Designing a nanobody against the PLK1 POLO box domain

The target is the POLO box domain of human serine/threonine-protein kinase PLK1.

Target sequence: WVSKWVDYSDKYGLGYQLCDNSVGVLFNDSTRLILYNDGDSLQYIERDGTESYLTVSSHPNSLMKKITLLKYFRNYMSE

Starting nanobody, with both chains numbered sequentially as shown: EVQLVESGGGVVQPGRSLRLSCAASGFSIEFYDMHWVRQAPGKGLEWIGNIGILGKTEYNPSLKSLVTISRDDSTNTLYLQMNSLRAEDTAIYYCARADGIGPPPSGDYDYWGKGTLVTVSS

Predicted structure:
């Protein structure tokens, strides 16, 4: 159940928060990044549906911008 | 320590072009929304535009045809290209780092440069 969402598709994508306090972003390139409610477990979903499981503490450098954006979306939605 | 240092200002004739630079240190500009703002004598702050984390620019609609914002992540430098300068473009120009990514309710700037003066005069 989605409890909040923010449409920033002009620039970045669509941010959403679930009722269990996990958060996700659907980026404009059709990829998705999800942070689970433990605040560390991440799932990255590529355009073709390929899933990768990572953590905030241990992630590829290539995702650093998207993880940063997810944190900004989460902060915006928590206000 | 976070610092922003603007340069490239000076006296320029109407109709000419000018490129301003903003050298950033203490952080990587590629992970922040970066903005240009100006203040004409006796006026409030006027937002010029920004460049986002993923590279998309947004501009004040009244200035959109006259300005271009870019950045060079390898030199950690933000740029403002201004064309067809007019007397009303005389102002102190600031670069600023956004505190967040959203529209203005929480999008205050947490660090500012000291500004560079541009004077458009014949």
């Amino acid at each position: 159940w989605v409890s909040k969402w923010v449409d920033y598709s002009d620039k970045y994508g669509l941010g959403y928060q679930l009722c269990d306090n996990s958060v996700g972003v659907l980026f404009n390139d059709s990829t998705r990044l999800i942070l689970y409610n433990d605040g560390d477990s991440l799932q990255y979903i590529e355009r073709d549906g390929t899933e990768s499981y990572l953590t905030v503490s241990s992630h590829p450098n290539s995702l650093m911008k998207k993880i940063t954006l997810l944190k900004y979306f989460r902060n915006y939605m928590s206000e | 320590e976070v610092q922003l240092v603007e340069s490239g200002g000076g006296v320029v004739q109407p109709g000419r072009s000018l490129r301003l630079s903003c050298a950033a240190s203490g952080f990587s500009i590629e992970f922040y929304d970066m903005h240009w703002v100006r203040q004409a004598p006796g006026k409030g702050l006027e937002w010029i535009g920004n460049i986002g984390i993923l590279g998309k620019t947004e501009y004040n609609p009244s200035l959109k045809s006259l300005v271009t914002i870019s950045r060079d992540d390898s030199t950690n430098t933000l740029y403002l290209q201004m064309n067809s300068l007019r007397a009303e473009d005389t102002a102190i120009y600031y670069c600023a780092r956004a505190d967040g990514i959203g529209p203005p309710p929480s999008g205050d700037y947490d660090y500012w440069g000291k500004g560079t003066l541009v004077t458009v005069s014949s």

Every structure and outcome described here is a computer prediction, and none has been measured.

1. What does E58S do in CDR2, where the binder's glutamate forms a salt bridge with target K11? The mutant is computed to be unfavorable, so the starting design stays. Serine only grazes K11, and binder E30 also loses its salt bridge to target K65. In this setting, the glutamate's long reach toward the lysine probably helps.

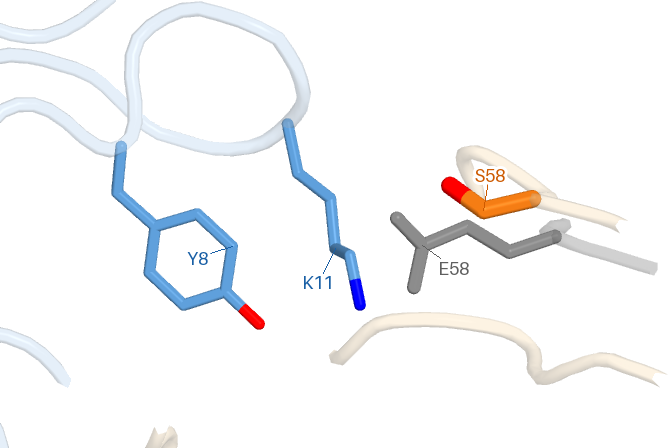
E58S near target Y8 and K11, with the old side chain gray, the new one orange and target residues blue. Dashes in these pictures mark polar contacts in a single prediction; the text goes by what most predictions agree on, which may be fewer bonds.

2. How do E30Y and Y32V fare in CDR1, where E30 pairs with target K65 and Y32 just brushes target Y72? Together they are computed to be unfavorable and are dropped. Neither new residue can be placed reliably. Removing the charge pair may contribute, but the two effects cannot be separated.

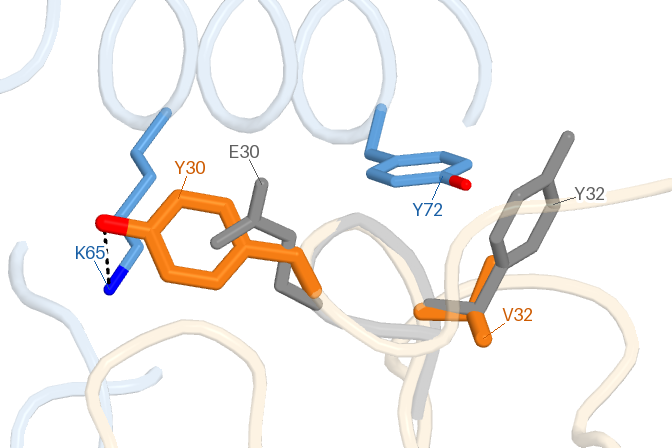
E30Y and Y32V with target K65 and Y72.

3. What about S106R, at a CDR3 position with no lasting contact to the target? It is computed to be roughly neutral and is not kept. The arginine lies against target Y76 and forms a salt bridge with target E79, while binder I101 loses its backbone hydrogen bond to target Y8. Gain and loss may cancel.

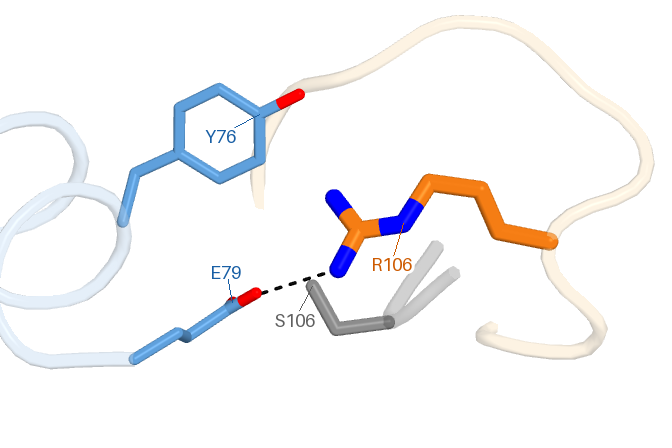
S106R with target Y76 and E79, the old binder laid onto the new pose.

4. What if E58S, at the contact with target K11, comes with D99N and G102R in CDR3, where D99 has no steady partner and G102 skims target Y8 and Y76? The combination is computed to be favorable and becomes the best design so far. R102 rests on target Y76 and pairs with E79, S58 hydrogen-bonds to target K11, and N99 still has no partner. Binder P103 gains packing on target Y8, although binder D33 loses its salt bridge to K11 and I101 gives up some contacts. The new CDR3 contacts may outweigh the losses, but no single edit can take the credit.

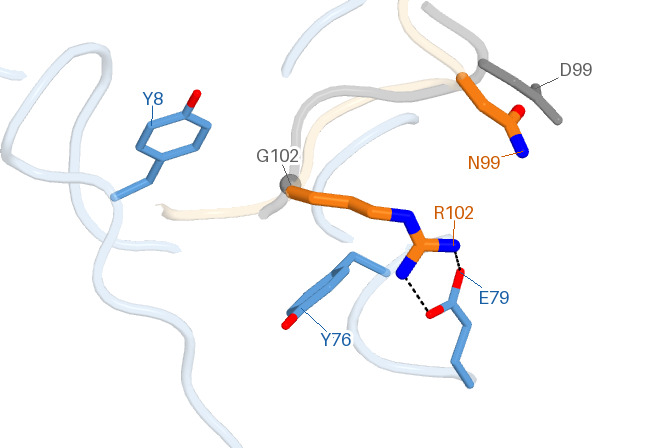
G102R and D99N with target Y8, Y76 and E79.

5. What follows from D33F, I53L and G100Y, given that D33 hydrogen-bonds to target Y12, I53 sits among target Y12, K65, L69 and Y72, and G100 lightly touches Y72? This mutant is computed to be strongly unfavorable and is discarded. The positions of the new side chains are uncertain. Two added rings may crowd the interface, though any of the edits could be responsible.

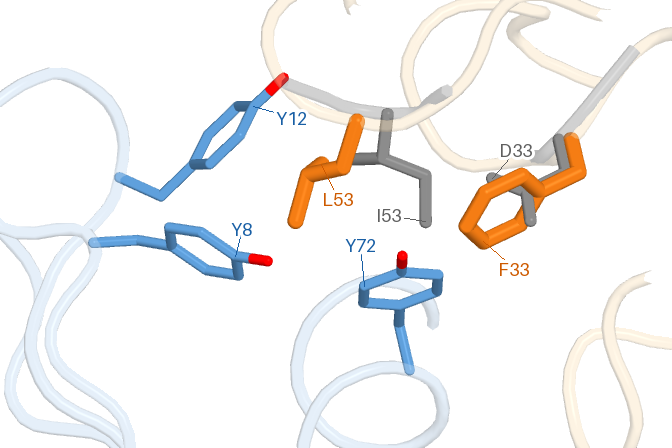
I53L and D33F with target Y8, Y12 and Y72, the old binder laid onto the new pose.

6. How does the binder take E30Y, Y32L and P104F, where E30 lies against target K65, Y32 grazes target Y72 and P104 rests on target Y8? The set is computed to be strongly unfavorable, and none of it is kept. With no dependable placement for these residues, contacts cannot explain the result. E30Y has now appeared in two unfavorable mutants, but never alone.

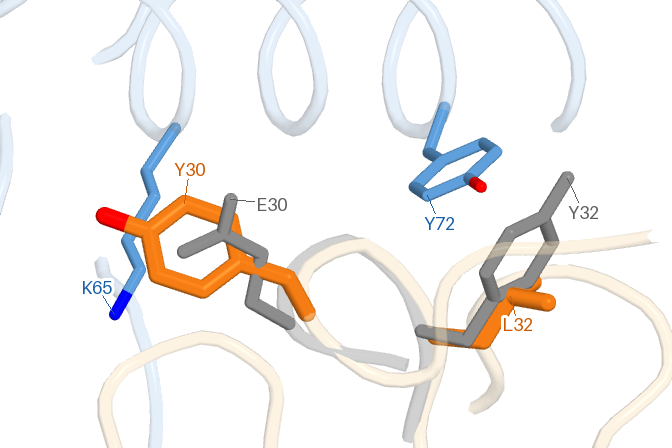
E30Y and Y32L with target K65 and Y72.

7. What does P105Y do to a CDR3 proline that makes no steady target contact? The edit is computed to be unfavorable, so proline stays. The tyrosine finds no partner either, binder P103 loses its packing on target Y8 and Y76, and binder D73 loses a salt bridge to target K65. P105 may help by holding the loop in shape for its neighbors.

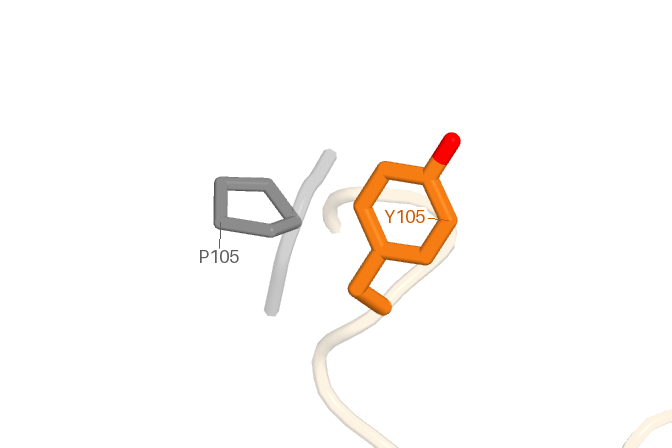
P105Y, with no target residue close enough to be drawn.

8. What comes of E30D and I101L, where E30 touches target K65 and I101 nestles against target Y8, Y72 and F73? The pair is computed to make little difference and is not adopted. D30 still touches K65, and L101 keeps those aromatic partners while adding target Y12. Both positions seem to tolerate a change of shape that preserves their chemistry.

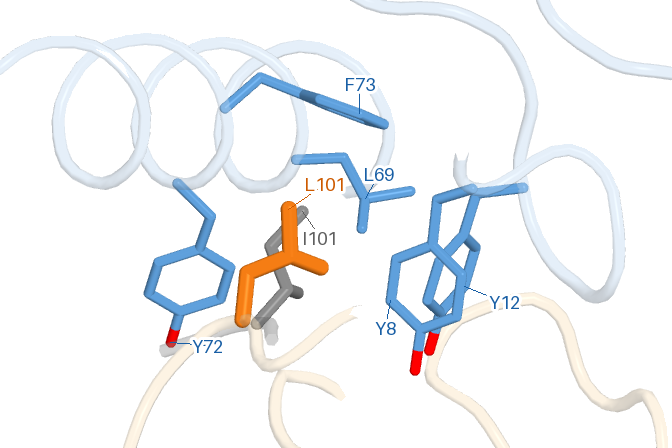
I101L with target Y8, Y12, L69, Y72 and F73.

9. How does F31E fare, replacing a CDR1 residue that lies on target M64, K65 and T68 and makes a backbone hydrogen bond to Y72? It is computed to be unfavorable, and F31 remains. The glutamate has no reliable placement. A charged group probably substitutes poorly for a ring covering this stretch of helix, even with a lysine nearby.

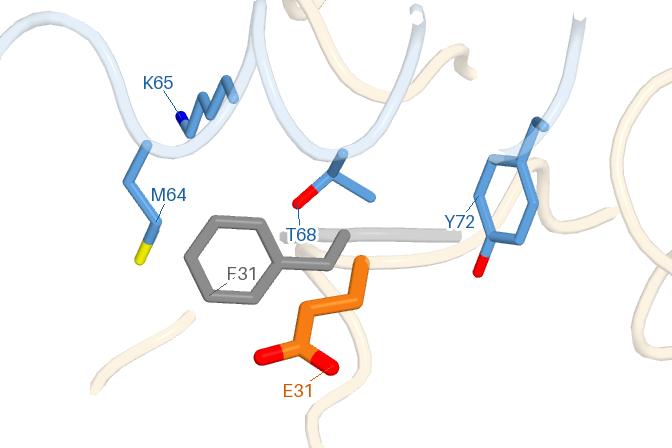
F31E with target M64, K65, T68 and Y72.

10. What happens with R102S, where the arginine leans on target Y76 and pairs with target E79? The change is computed to be about neutral, and R102 is retained. Serine makes a backbone hydrogen bond to target Y8, and binder I101 takes up contact with Y76 as P103 loses it. The salt bridge appears dispensable, perhaps because the loop finds other contacts.

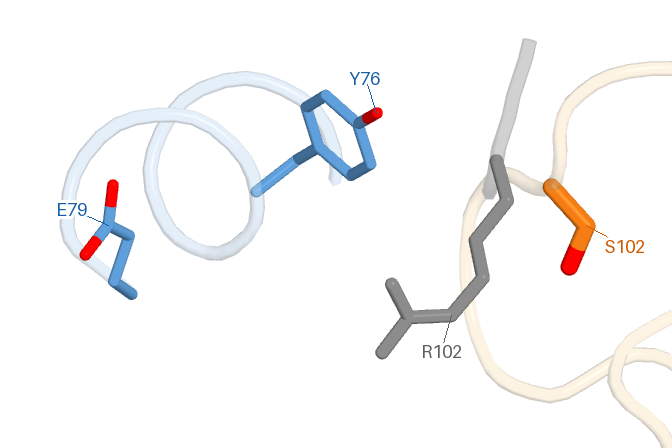
R102S with target Y76 and E79.

11. What of F31W, I101R and P103V, with F31 on target M64, K65 and T68, I101 on target Y8, Y72 and F73, and P103 on target V6, Y8 and Y76? The mutant is computed to be strongly unfavorable and is set aside. None of the new residues is placed with confidence. A charge pushed into the aromatic cluster is a plausible cause, but the larger ring or the lost proline could also matter.

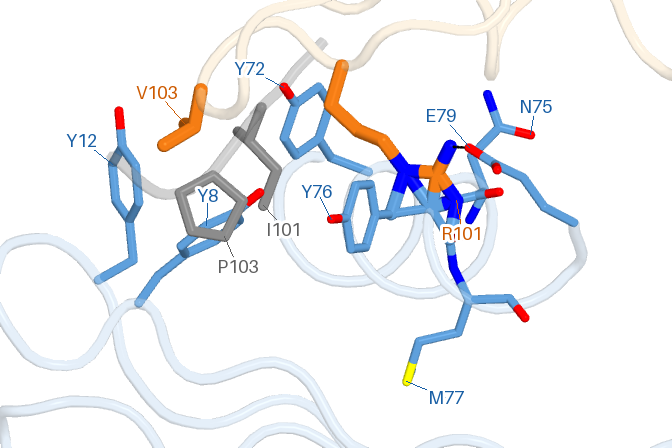
I101R and P103V with target Y8, Y12, Y72, N75, Y76, M77 and E79.

12. How does F31M do in place of the ring on target M64, K65 and T68? Methionine is computed to be unfavorable, so phenylalanine stays. M31 keeps M64, K65 and the backbone hydrogen bond to target Y72 but loses T68, and the binder's polar contacts with target K11 rearrange. A flat ring probably covers this helix better than a flexible hydrophobic chain.

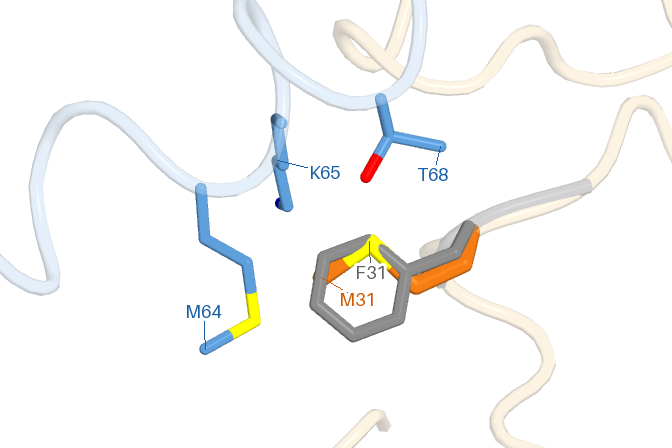
F31M with target M64, K65 and T68.

13. What does D33E do in CDR1, where aspartate touches and hydrogen-bonds to target Y12? The edit is computed to be favorable and joins the best design so far. E33 packs against and hydrogen-bonds to both target Y8 and Y12, and binder S58 gains a hydrogen bond to target D10. The extra methylene likely lets the acid reach both tyrosines.

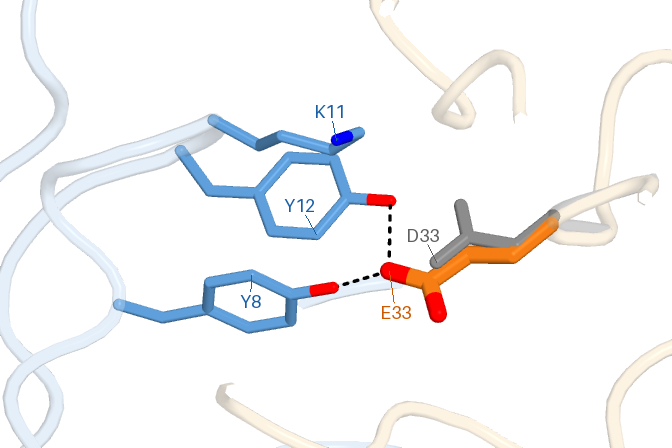
D33E with target Y8, K11 and Y12.

14. What about L54V and K56E in CDR2, where L54 contacts target Y12, K65 and L69, while K56 lies along target K11 and hydrogen-bonds to the D10 backbone? The pair is computed to be strongly unfavorable and is rejected. V54 reaches only Y12, and E56 makes only a backbone hydrogen bond to K11. Lost packing on the helix and an acid near target D10 may both contribute.

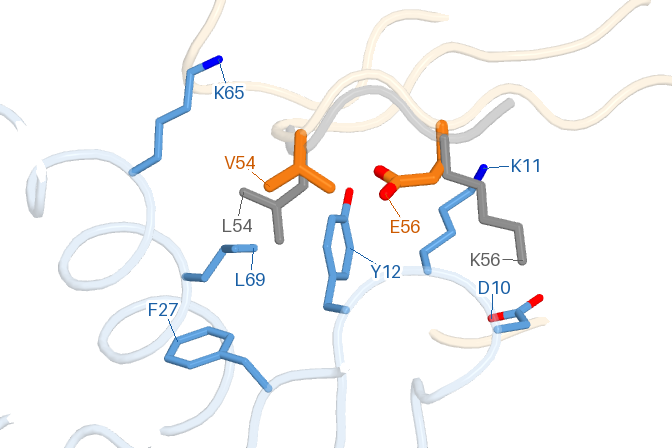
L54V and K56E with target D10, K11, Y12, F27, K65 and L69.

15. How does S58D fare, given that the serine hydrogen-bonds to target D10 and K11? It is computed to be unfavorable, so S58 stays. Aspartate forms a salt bridge with K11 but loses the bond to D10, and binder K56 stops packing against K11. A short acid may sit poorly beside the acidic D10, despite the new charge pair.

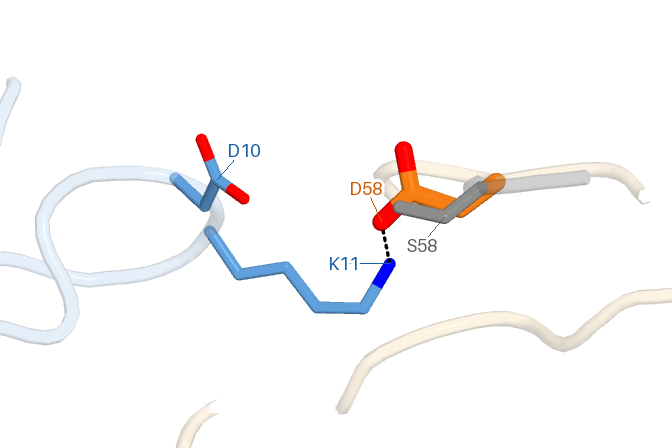
S58D with target D10 and K11.

16. What results from I53L and P104Y, with I53 among target Y12, K65, L69 and Y72, and P104 on target Y8? This mutant is computed to be favorable, and both edits enter the best design so far. L53 trades packing on K65 for target T68 and adds a backbone hydrogen bond to K65, while Y104 only brushes target Y76. The contacts suggest a better fit for leucine, but neither edit is tested alone.

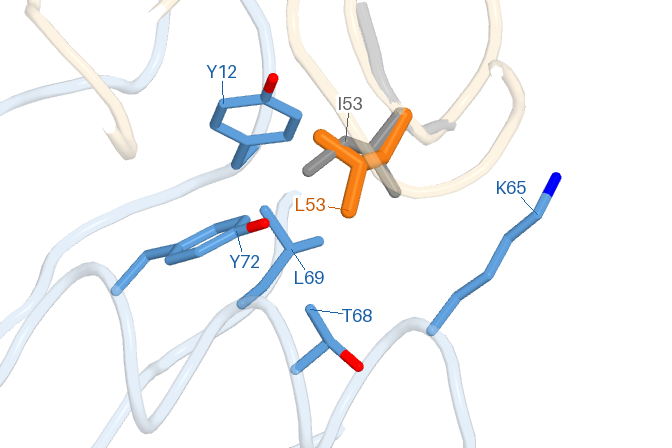
I53L with target Y12, K65, T68, L69 and Y72.

17. What does L53Y do where leucine sits among target Y12, T68, L69 and Y72? Tyrosine is computed to be strongly unfavorable, and leucine is kept. The new ring cannot be placed reliably, and is probably too bulky for a site that accepts isoleucine and leucine.

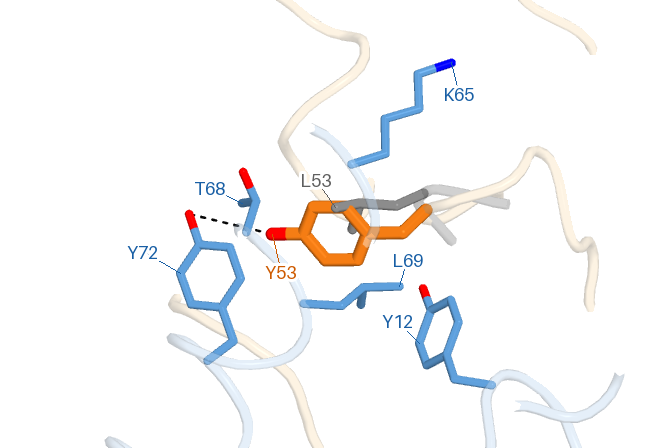
L53Y with target Y12, K65, T68, L69 and Y72.

The best design overall is mutant 16, which carries D33E, I53L, E58S, D99N, G102R and P104Y. It is computed to be far more favorable than the start, and its interface is predicted with confidence.

Its sequence: EVQLVESGGGVVQPGRSLRLSCAASGFSIEFYEMHWVRQAPGKGLEWIGNIGLLGKTSYNPSLKSLVTISRDDSTNTLYLQMNSLRAEDTAIYYCARANGIRPYPSGDYDYWGKGTLVTVSS

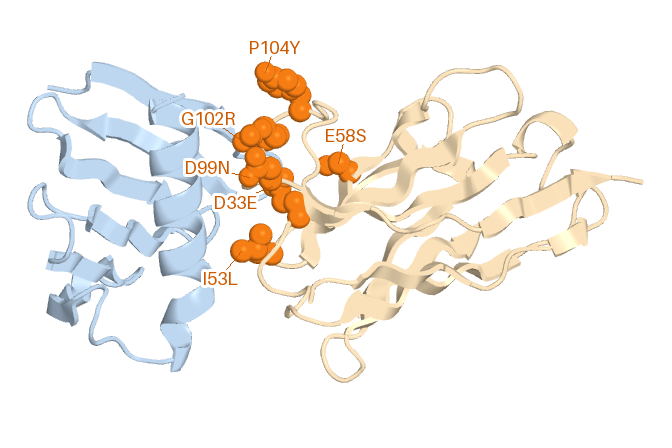
The whole final complex, with the target pale blue, the binder pale orange and side chains that differ from the start as orange spheres.

What does this target want from a binder? The predictions favor closely fitted hydrophobic side chains along its helix and aromatic cluster. On the binder, that means phenylalanine at 31 against target M64 and K65, leucines at 53 and 54 against target Y12 and L69, and isoleucine or leucine at 101 among target Y8, Y12, Y72 and F73. Binder P103 covers target Y8 and Y76, with P105 possibly supporting the loop.

Among polar residues, they favor glutamate at binder position 33 to reach target Y8 and Y12, with K56 and S58 facing the target's D10 and K11 loop, although serine at 58 is unfavorable as a lone edit to the start. Either acid appears to serve at binder position 30 beside target K65, and a salt bridge to target E79 looks optional.

The predictions argue against glutamate or methionine at 31, tyrosine at 53 or 105, and aspartate at 58. From combined edits only, they also caution against shortening 54 while reversing the charge at 56, putting a charge at 101, and adding rings at 30, 33 or 100.